The target was a VOC family protein from Corynebacterium.

Target sequence: MPPTTRLNRGDLGFTANVDSPEEGEALYAQLAQDGGTAVMPFALAPWGDYFGVVEDKFGFRWNVTKQG

Starting nanobody (both chains numbered sequentially): QVQLQESGGGLVQAGGSLRLSCAASGRTQIILIMGWFRQAPGKEREFVAAIRRLLGTTKYVDSVKGRFTISRDNSKNTVYLEMNSLKPEDTAVYYCGAQIPGYGRGYGEEDFAYWGQGTQVTVSS

Modelled complex:
Amino acid sequence: MPPTTRLNRGDLGFTANVDSPEEGEALYAQLAQDGGTAVMPFALAPWGDYFGVVEDKFGFRWNVTKQG
Amino acid sequence: QVQLQESGGGLVQAGGSLRLSCAASGRTQIILIMGWFRQAPGKEREFVAAIRRLLGTTKYVDSVKGRFTISRDNSKNTVYLEMNSLKPEDTAVYYCGAQIPGYGRGYGEEDFAYWGQGTQVTVSS
Repeated sequence: MPPTTRLNRGDLGFTANVDSPEEGEALYAQLAQDGGTAVMPFALAPWGDYFGVVEDKFGFRWNVTKQG
Repeated sequence: QVQLQESGGGLVQAGGSLRLSCAASGRTQIILIMGWFRQAPGKEREFVAAIRRLLGTTKYVDSVKGRFTISRDNSKNTVYLEMNSLKPEDTAVYYCGAQIPGYGRGYGEEDFAYWGQGTQVTVSS
């Protein structure tokens, strides 16, 4: 069953939950490619998730996460 | 876009070592994978090794496992190929390539969007 990407506008950003680290990496790079700005590199975080932050071309921050 | 600049090729005796470097510049944040390919005269360009820029996971062709090591330094946007225990069959032009979103997802030449100019490695017997 594919996961659902949930978007939340309450704090001027979005959270994208992906099924694999490779999907997260690809989404992160695609947003950067489309005029975005890397804020925090997508990588394995100390709490066990893969996590990164990229700001899209419209100024919205995306938290890209793969839960461990 | 992305520019790739290779260095470190040369002539070395069998059993010797070389270290190749590939410096990326431009929009390096779009790079998913940096890889090394090689092409010997009269042969197709073949995959050697790759590293995922953000995740750091690696892949090698079987013939170089245990002898070659790919690594990265993201602060310099540079990937290295440490080649040890070199054999005459490793003689080739070595090319650095970069894979970006939407271009390809495999490890074939067609899956990489940007390429360096190549650096010659010659291993004498």

All structures and binding changes described here were predicted by a computational model, not measured.

The first design combined Q29E and E109P and was predicted to be neutral relative to the starting nanobody. In CDR1, Q29 had packed against target A32, whereas the similarly sized but charged glutamate only grazed target A29 and A32. Position 109, in CDR3, made no stable target contact as either residue. Neither mutation was kept.

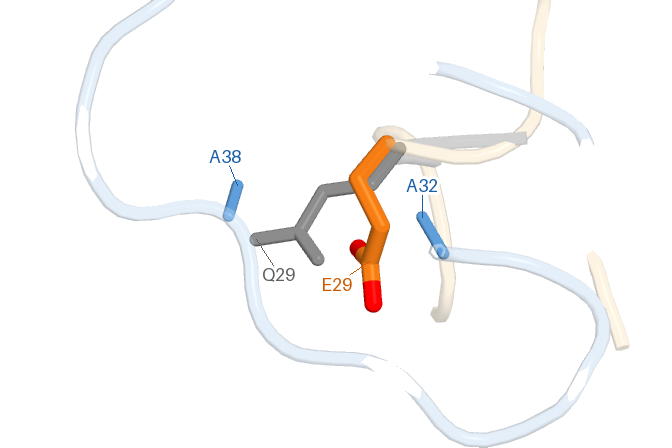
Binder Q29E beside target A32 and A38, with the old side chain in gray, the new one in orange and target residues in blue. Throughout, dashed lines are the polar contacts of just the one model drawn; the discussion ignores those that don't recur across predictions.

L32Q with P101I was predicted to impair binding. Binder L32 (CDR1) had rested on target E25 and A29, and P101 (CDR3) on target A29 and Q30, all helical residues. The variant could not be placed reliably on the target. A polar amide or a branched isoleucine may have fitted poorly around the small, nonpolar target A29.

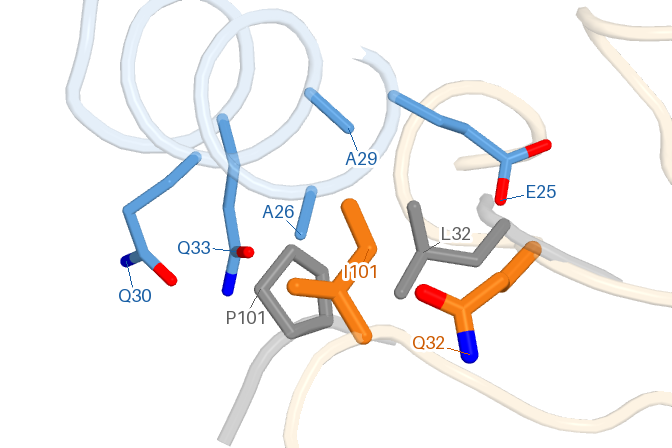
Binder P101I and L32Q with target E25, A26, A29, Q30 and Q33.

The CDR2 mutations L54V and L55Y gave a design that was inferior by the score. Binder L54 had contacted target E25 and Y28, while L55 lay among target P21, E22, E25, F42 and Y50. No dependable binding mode emerged, perhaps because valine was too short or tyrosine too bulky for these sites.

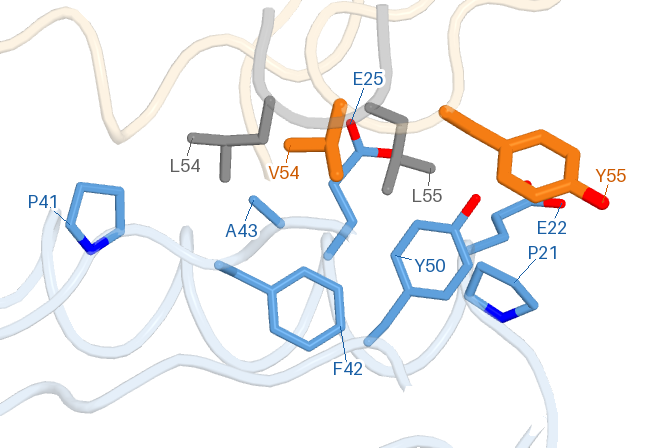
Binder L55Y and L54V near target P21, E22, E25, F42 and Y50.

L54M together with P101A was predicted to improve binding. Methionine retained the contacts with target E25 and Y28 and also reached F42, plausibly through its longer, more flexible side chain. Binder A101 still packed against target A29 and Q30, and its backbone gained a hydrogen bond to target Q33. Either mutation could have been responsible, and both were carried forward in the best design so far.

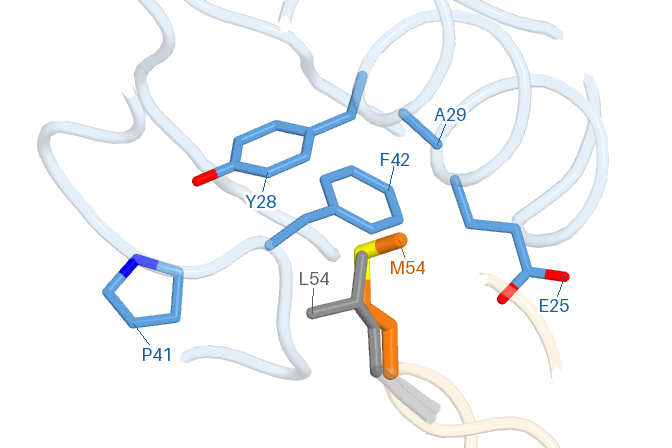
Binder L54M with target E25, Y28, A29, P41 and F42.

Adding R52Q and I100L to this design was predicted to be strongly deleterious. Binder R52 (CDR2) had formed a salt bridge with target E25, whereas I100 (CDR3) only brushed target Q33. The modelled complex was uncertain, but neutral glutamine cannot form a salt bridge, making the lost charge the likelier cause.

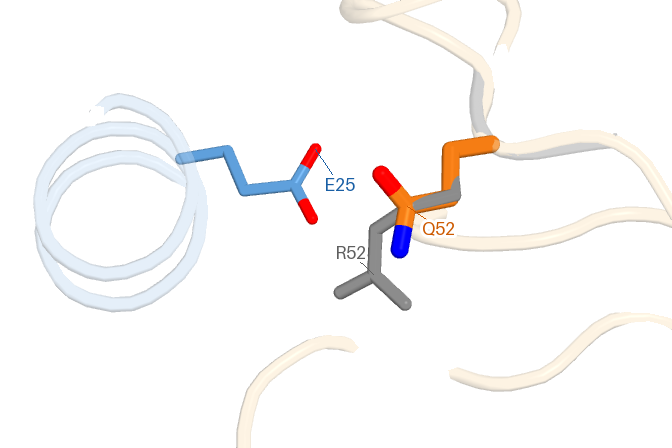
Binder R52Q beside target E25, overlaid on the earlier design's pose.

R27Q and I100H left predicted binding essentially unchanged. Binder R27 (CDR1) had hydrogen-bonded to the backbone of target A32, while the shorter glutamine made only marginal contact with target G35. Binder H100, however, gained a hydrogen bond to target Q33. The loss and gain may have cancelled, and the mutations were not retained.

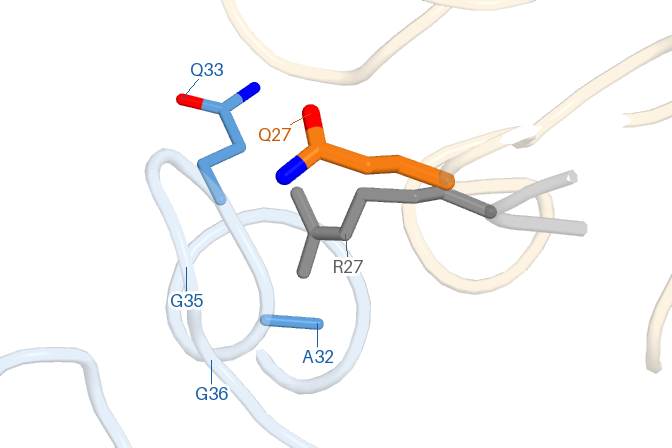
Binder R27Q with target A32, Q33, G35 and G36.

The design carrying R52K and L55A was expected to be a much weaker binder than the best design so far. Its position on the target was unresolved. Lysine preserved the charge but may not have met target E25 as arginine had. Alanine was probably too small to replace leucine in the patch formed by target P21, E22, E25, F42 and Y50.

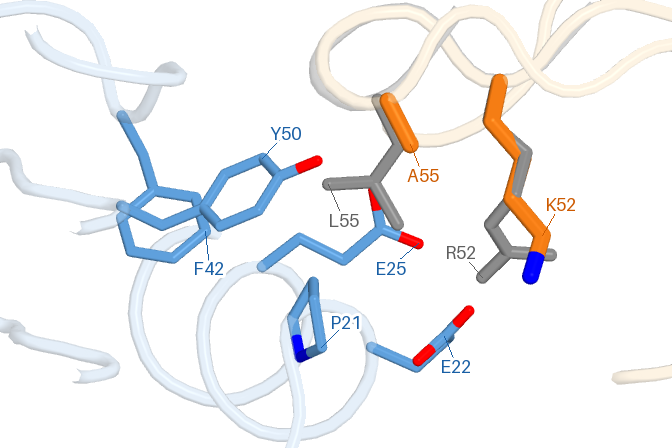
Binder L55A and R52K on the earlier design's pose, with target P21, E22, E25, F42 and Y50.

Q29E paired with the reversion M54L was inferior by the score. In the best design so far, binder Q29 lay against target A32 and A38, and M54 against target E25, Y28 and F42. The variant gave no trustworthy complex. Leucine had not reached target F42 in the starting design, so that contact may have been lost, although an effect of Q29E could not be excluded.

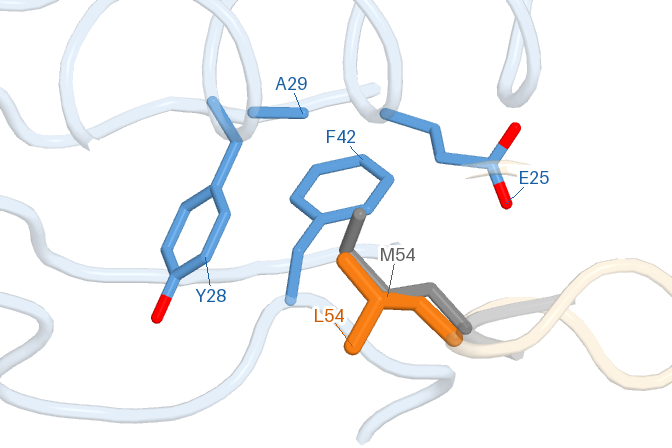
Binder M54L with target E25, Y28, A29 and F42.

Introducing R27M and I100Y was predicted to be deleterious. A methionine side chain could not donate the hydrogen bond that binder R27 had made to the backbone of target A32. Tyrosine added a large ring where binder I100 had just skimmed target Q33. Without a reliable structure, neither could be singled out as the cause.

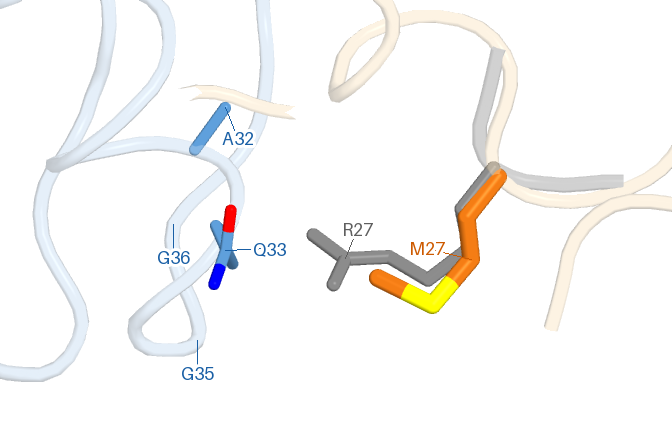
Binder R27M superimposed on the earlier design's pose, near target A32, Q33, G35 and G36.

L32Q and A101E were predicted to impair binding severely. Both original binder residues had touched target A29, with L32 also contacting target E25 and A101 contacting target Q30 and Q33. No convincing arrangement was found for the variant. Burying an amide and a carboxylate against an alanine would probably cost hydration with little in return.

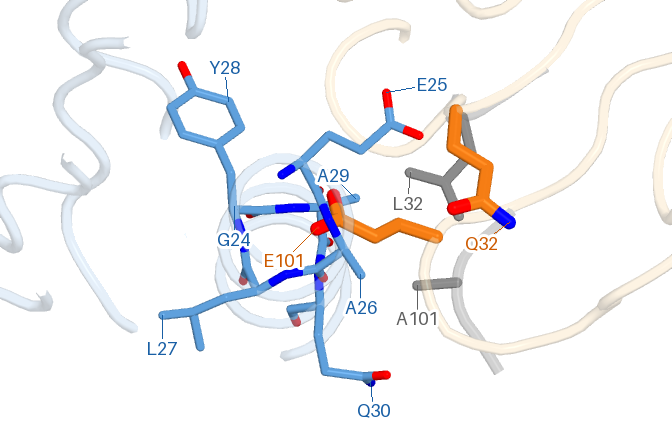
Binder A101E and L32Q on the earlier design's pose, alongside target G24 through Q30.

Q29E with the reversion A101P was predicted to improve binding greatly. Binder E29 packed against target A38, in a strand, and no longer against A32. Binder P101 kept the contacts with target A29 and Q30 and the backbone hydrogen bond to Q33, and added packing against Q33. Its ring may have both filled space and stiffened CDR3, although the two mutations were not separated. This became the best design so far, carrying E29, M54 and P101.

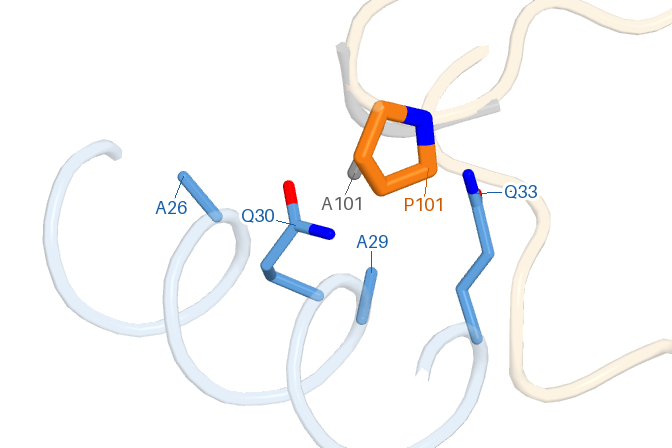
Binder A101P with target A26, A29, Q30 and Q33.

On this background, I31T plus M54L was far inferior by the score. Binder I31 (CDR1) had no persistent target contact, while M54 touched target E25, Y28 and F42. The variant could not be positioned with confidence. The result again suggested a preference for methionine at position 54, but threonine could also have altered the shape of CDR1.

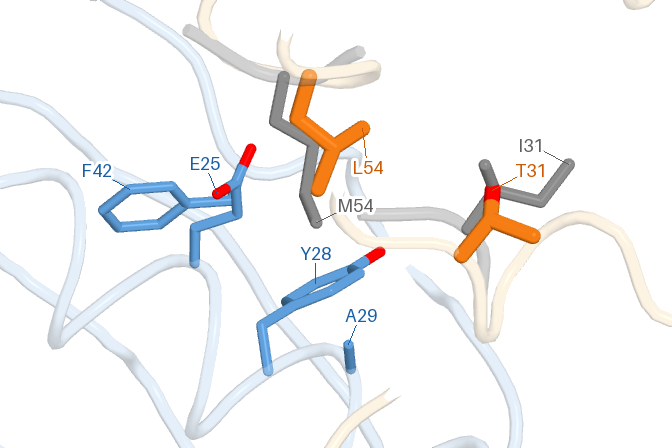
Binder M54L and I31T with target E25, Y28, A29 and F42.

With R52H and P101Q, the nanobody was expected to be a far weaker binder. Histidine, shorter than arginine and mostly uncharged, was unlikely to sustain the salt bridge to target E25. Glutamine replaced the compact ring that had rested on target A29, Q30 and Q33 with a flexible polar chain. Both explanations remained tentative because the binding mode was poorly defined.

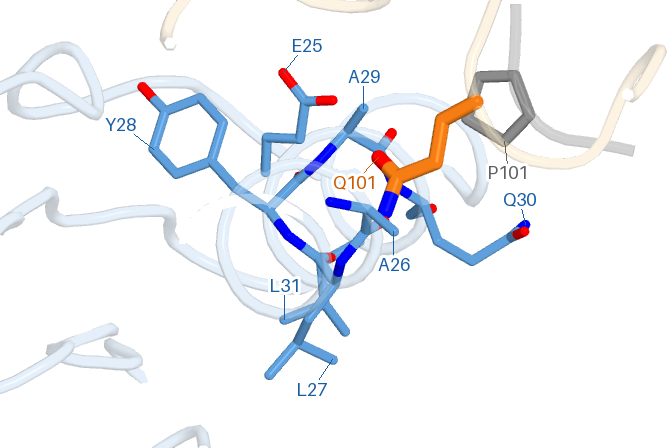
Binder P101Q overlaid on the earlier design's pose, with target E25 through L31.

R52E combined with M54T was predicted to be highly deleterious. Glutamate at binder position 52 would face target E25 with a like charge, presumably turning attraction into repulsion. Threonine probably lacked the reach to cover target Y28 and F42 as methionine had. No credible complex was obtained to distinguish these effects.

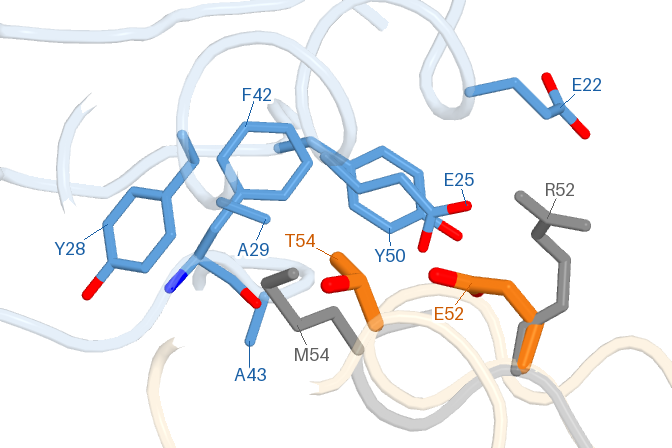
Binder M54T and R52E on the earlier design's pose, near target E22, E25, Y28, F42 and Y50.

The mutations E29I and P101S were predicted to impair binding substantially. Binder I29 lost the packing against target A38 and only grazed Q33, while S101 made just glancing contacts with target A26, A29, Q30 and Q33. Binder R27 also lost its hydrogen bonds to the backbone of target A32 and G36, suggesting that the interface had shifted. New packing of binder I30 against target A29 and binder R52 against target E22 apparently did not compensate.

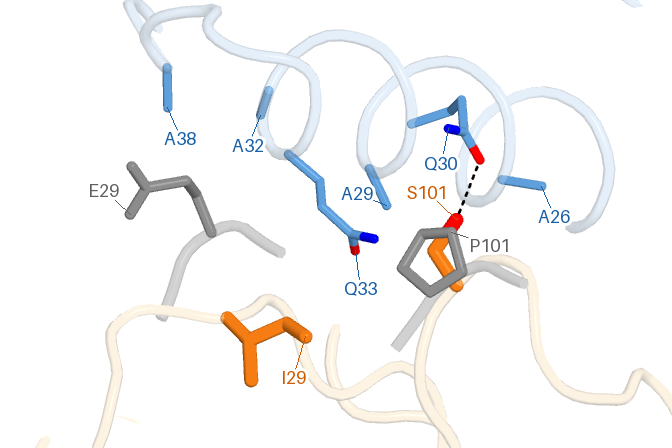
Binder P101S and E29I with target A26, A29, Q30, A32, Q33 and A38.

A design with I30A and P101W was greatly inferior by the score. Binder I30 (CDR1) had lain against target A32 and Q33, and alanine offered less nonpolar surface. Tryptophan was probably too large for the space proline occupied beside target A29, Q30 and Q33, although the variant's placement was too uncertain to confirm this.

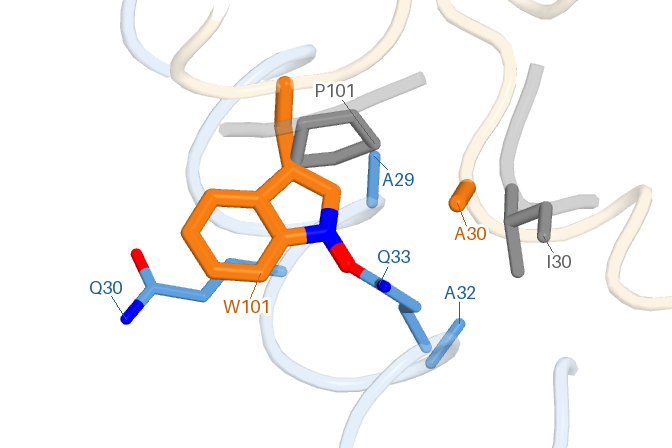
Binder P101W and I30A with target A29, Q30, A32 and Q33.

The best design overall came from the Q29E and A101P step. Because that step restored proline, it differed from the starting nanobody only by Q29E and L54M. Its interface was modelled with confidence, and it was expected to be a much stronger binder than the start.

Final sequence: QVQLQESGGGLVQAGGSLRLSCAASGRTEIILIMGWFRQAPGKEREFVAAIRRMLGTTKYVDSVKGRFTISRDNSKNTVYLEMNSLKPEDTAVYYCGAQIPGYGRGYGEEDFAYWGQGTQVTVSS

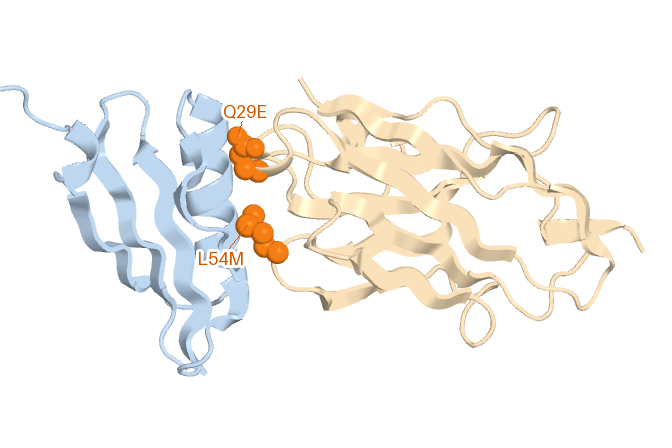
The final complex, with the target in pale blue, the binder in pale orange and side chains that differ from the start as orange spheres.

Overall, the predictions favored close nonpolar packing along the target's helical surface, supported by a salt bridge and hydrogen bonds. In CDR2, they favored arginine at 52 to pair with target E25, a long, flexible methionine at 54 to reach target Y28 and F42, and leucine at 55 against target P21, F42 and Y50. In CDR3, they favored a compact nonpolar residue at 101 against target A29 and Q30, with proline in the best design and alanine also accommodated.

In CDR1, the preferred design used aliphatic I30 and L32 for packing and R27 for hydrogen bonds to the target backbone, although R27Q was tolerated alongside I100H. Binder E29 contacted target A38, but Q29E appeared in neutral, inferior and superior designs, so its own value remained unclear.

The predictions disfavored designs that replaced R52 (even with lysine), shortened positions 30 or 54, made 55 much smaller or larger, made 32 polar, or put a bulky or polar residue at 101. All mutations were made in pairs, so these preferences at single positions remained inferences.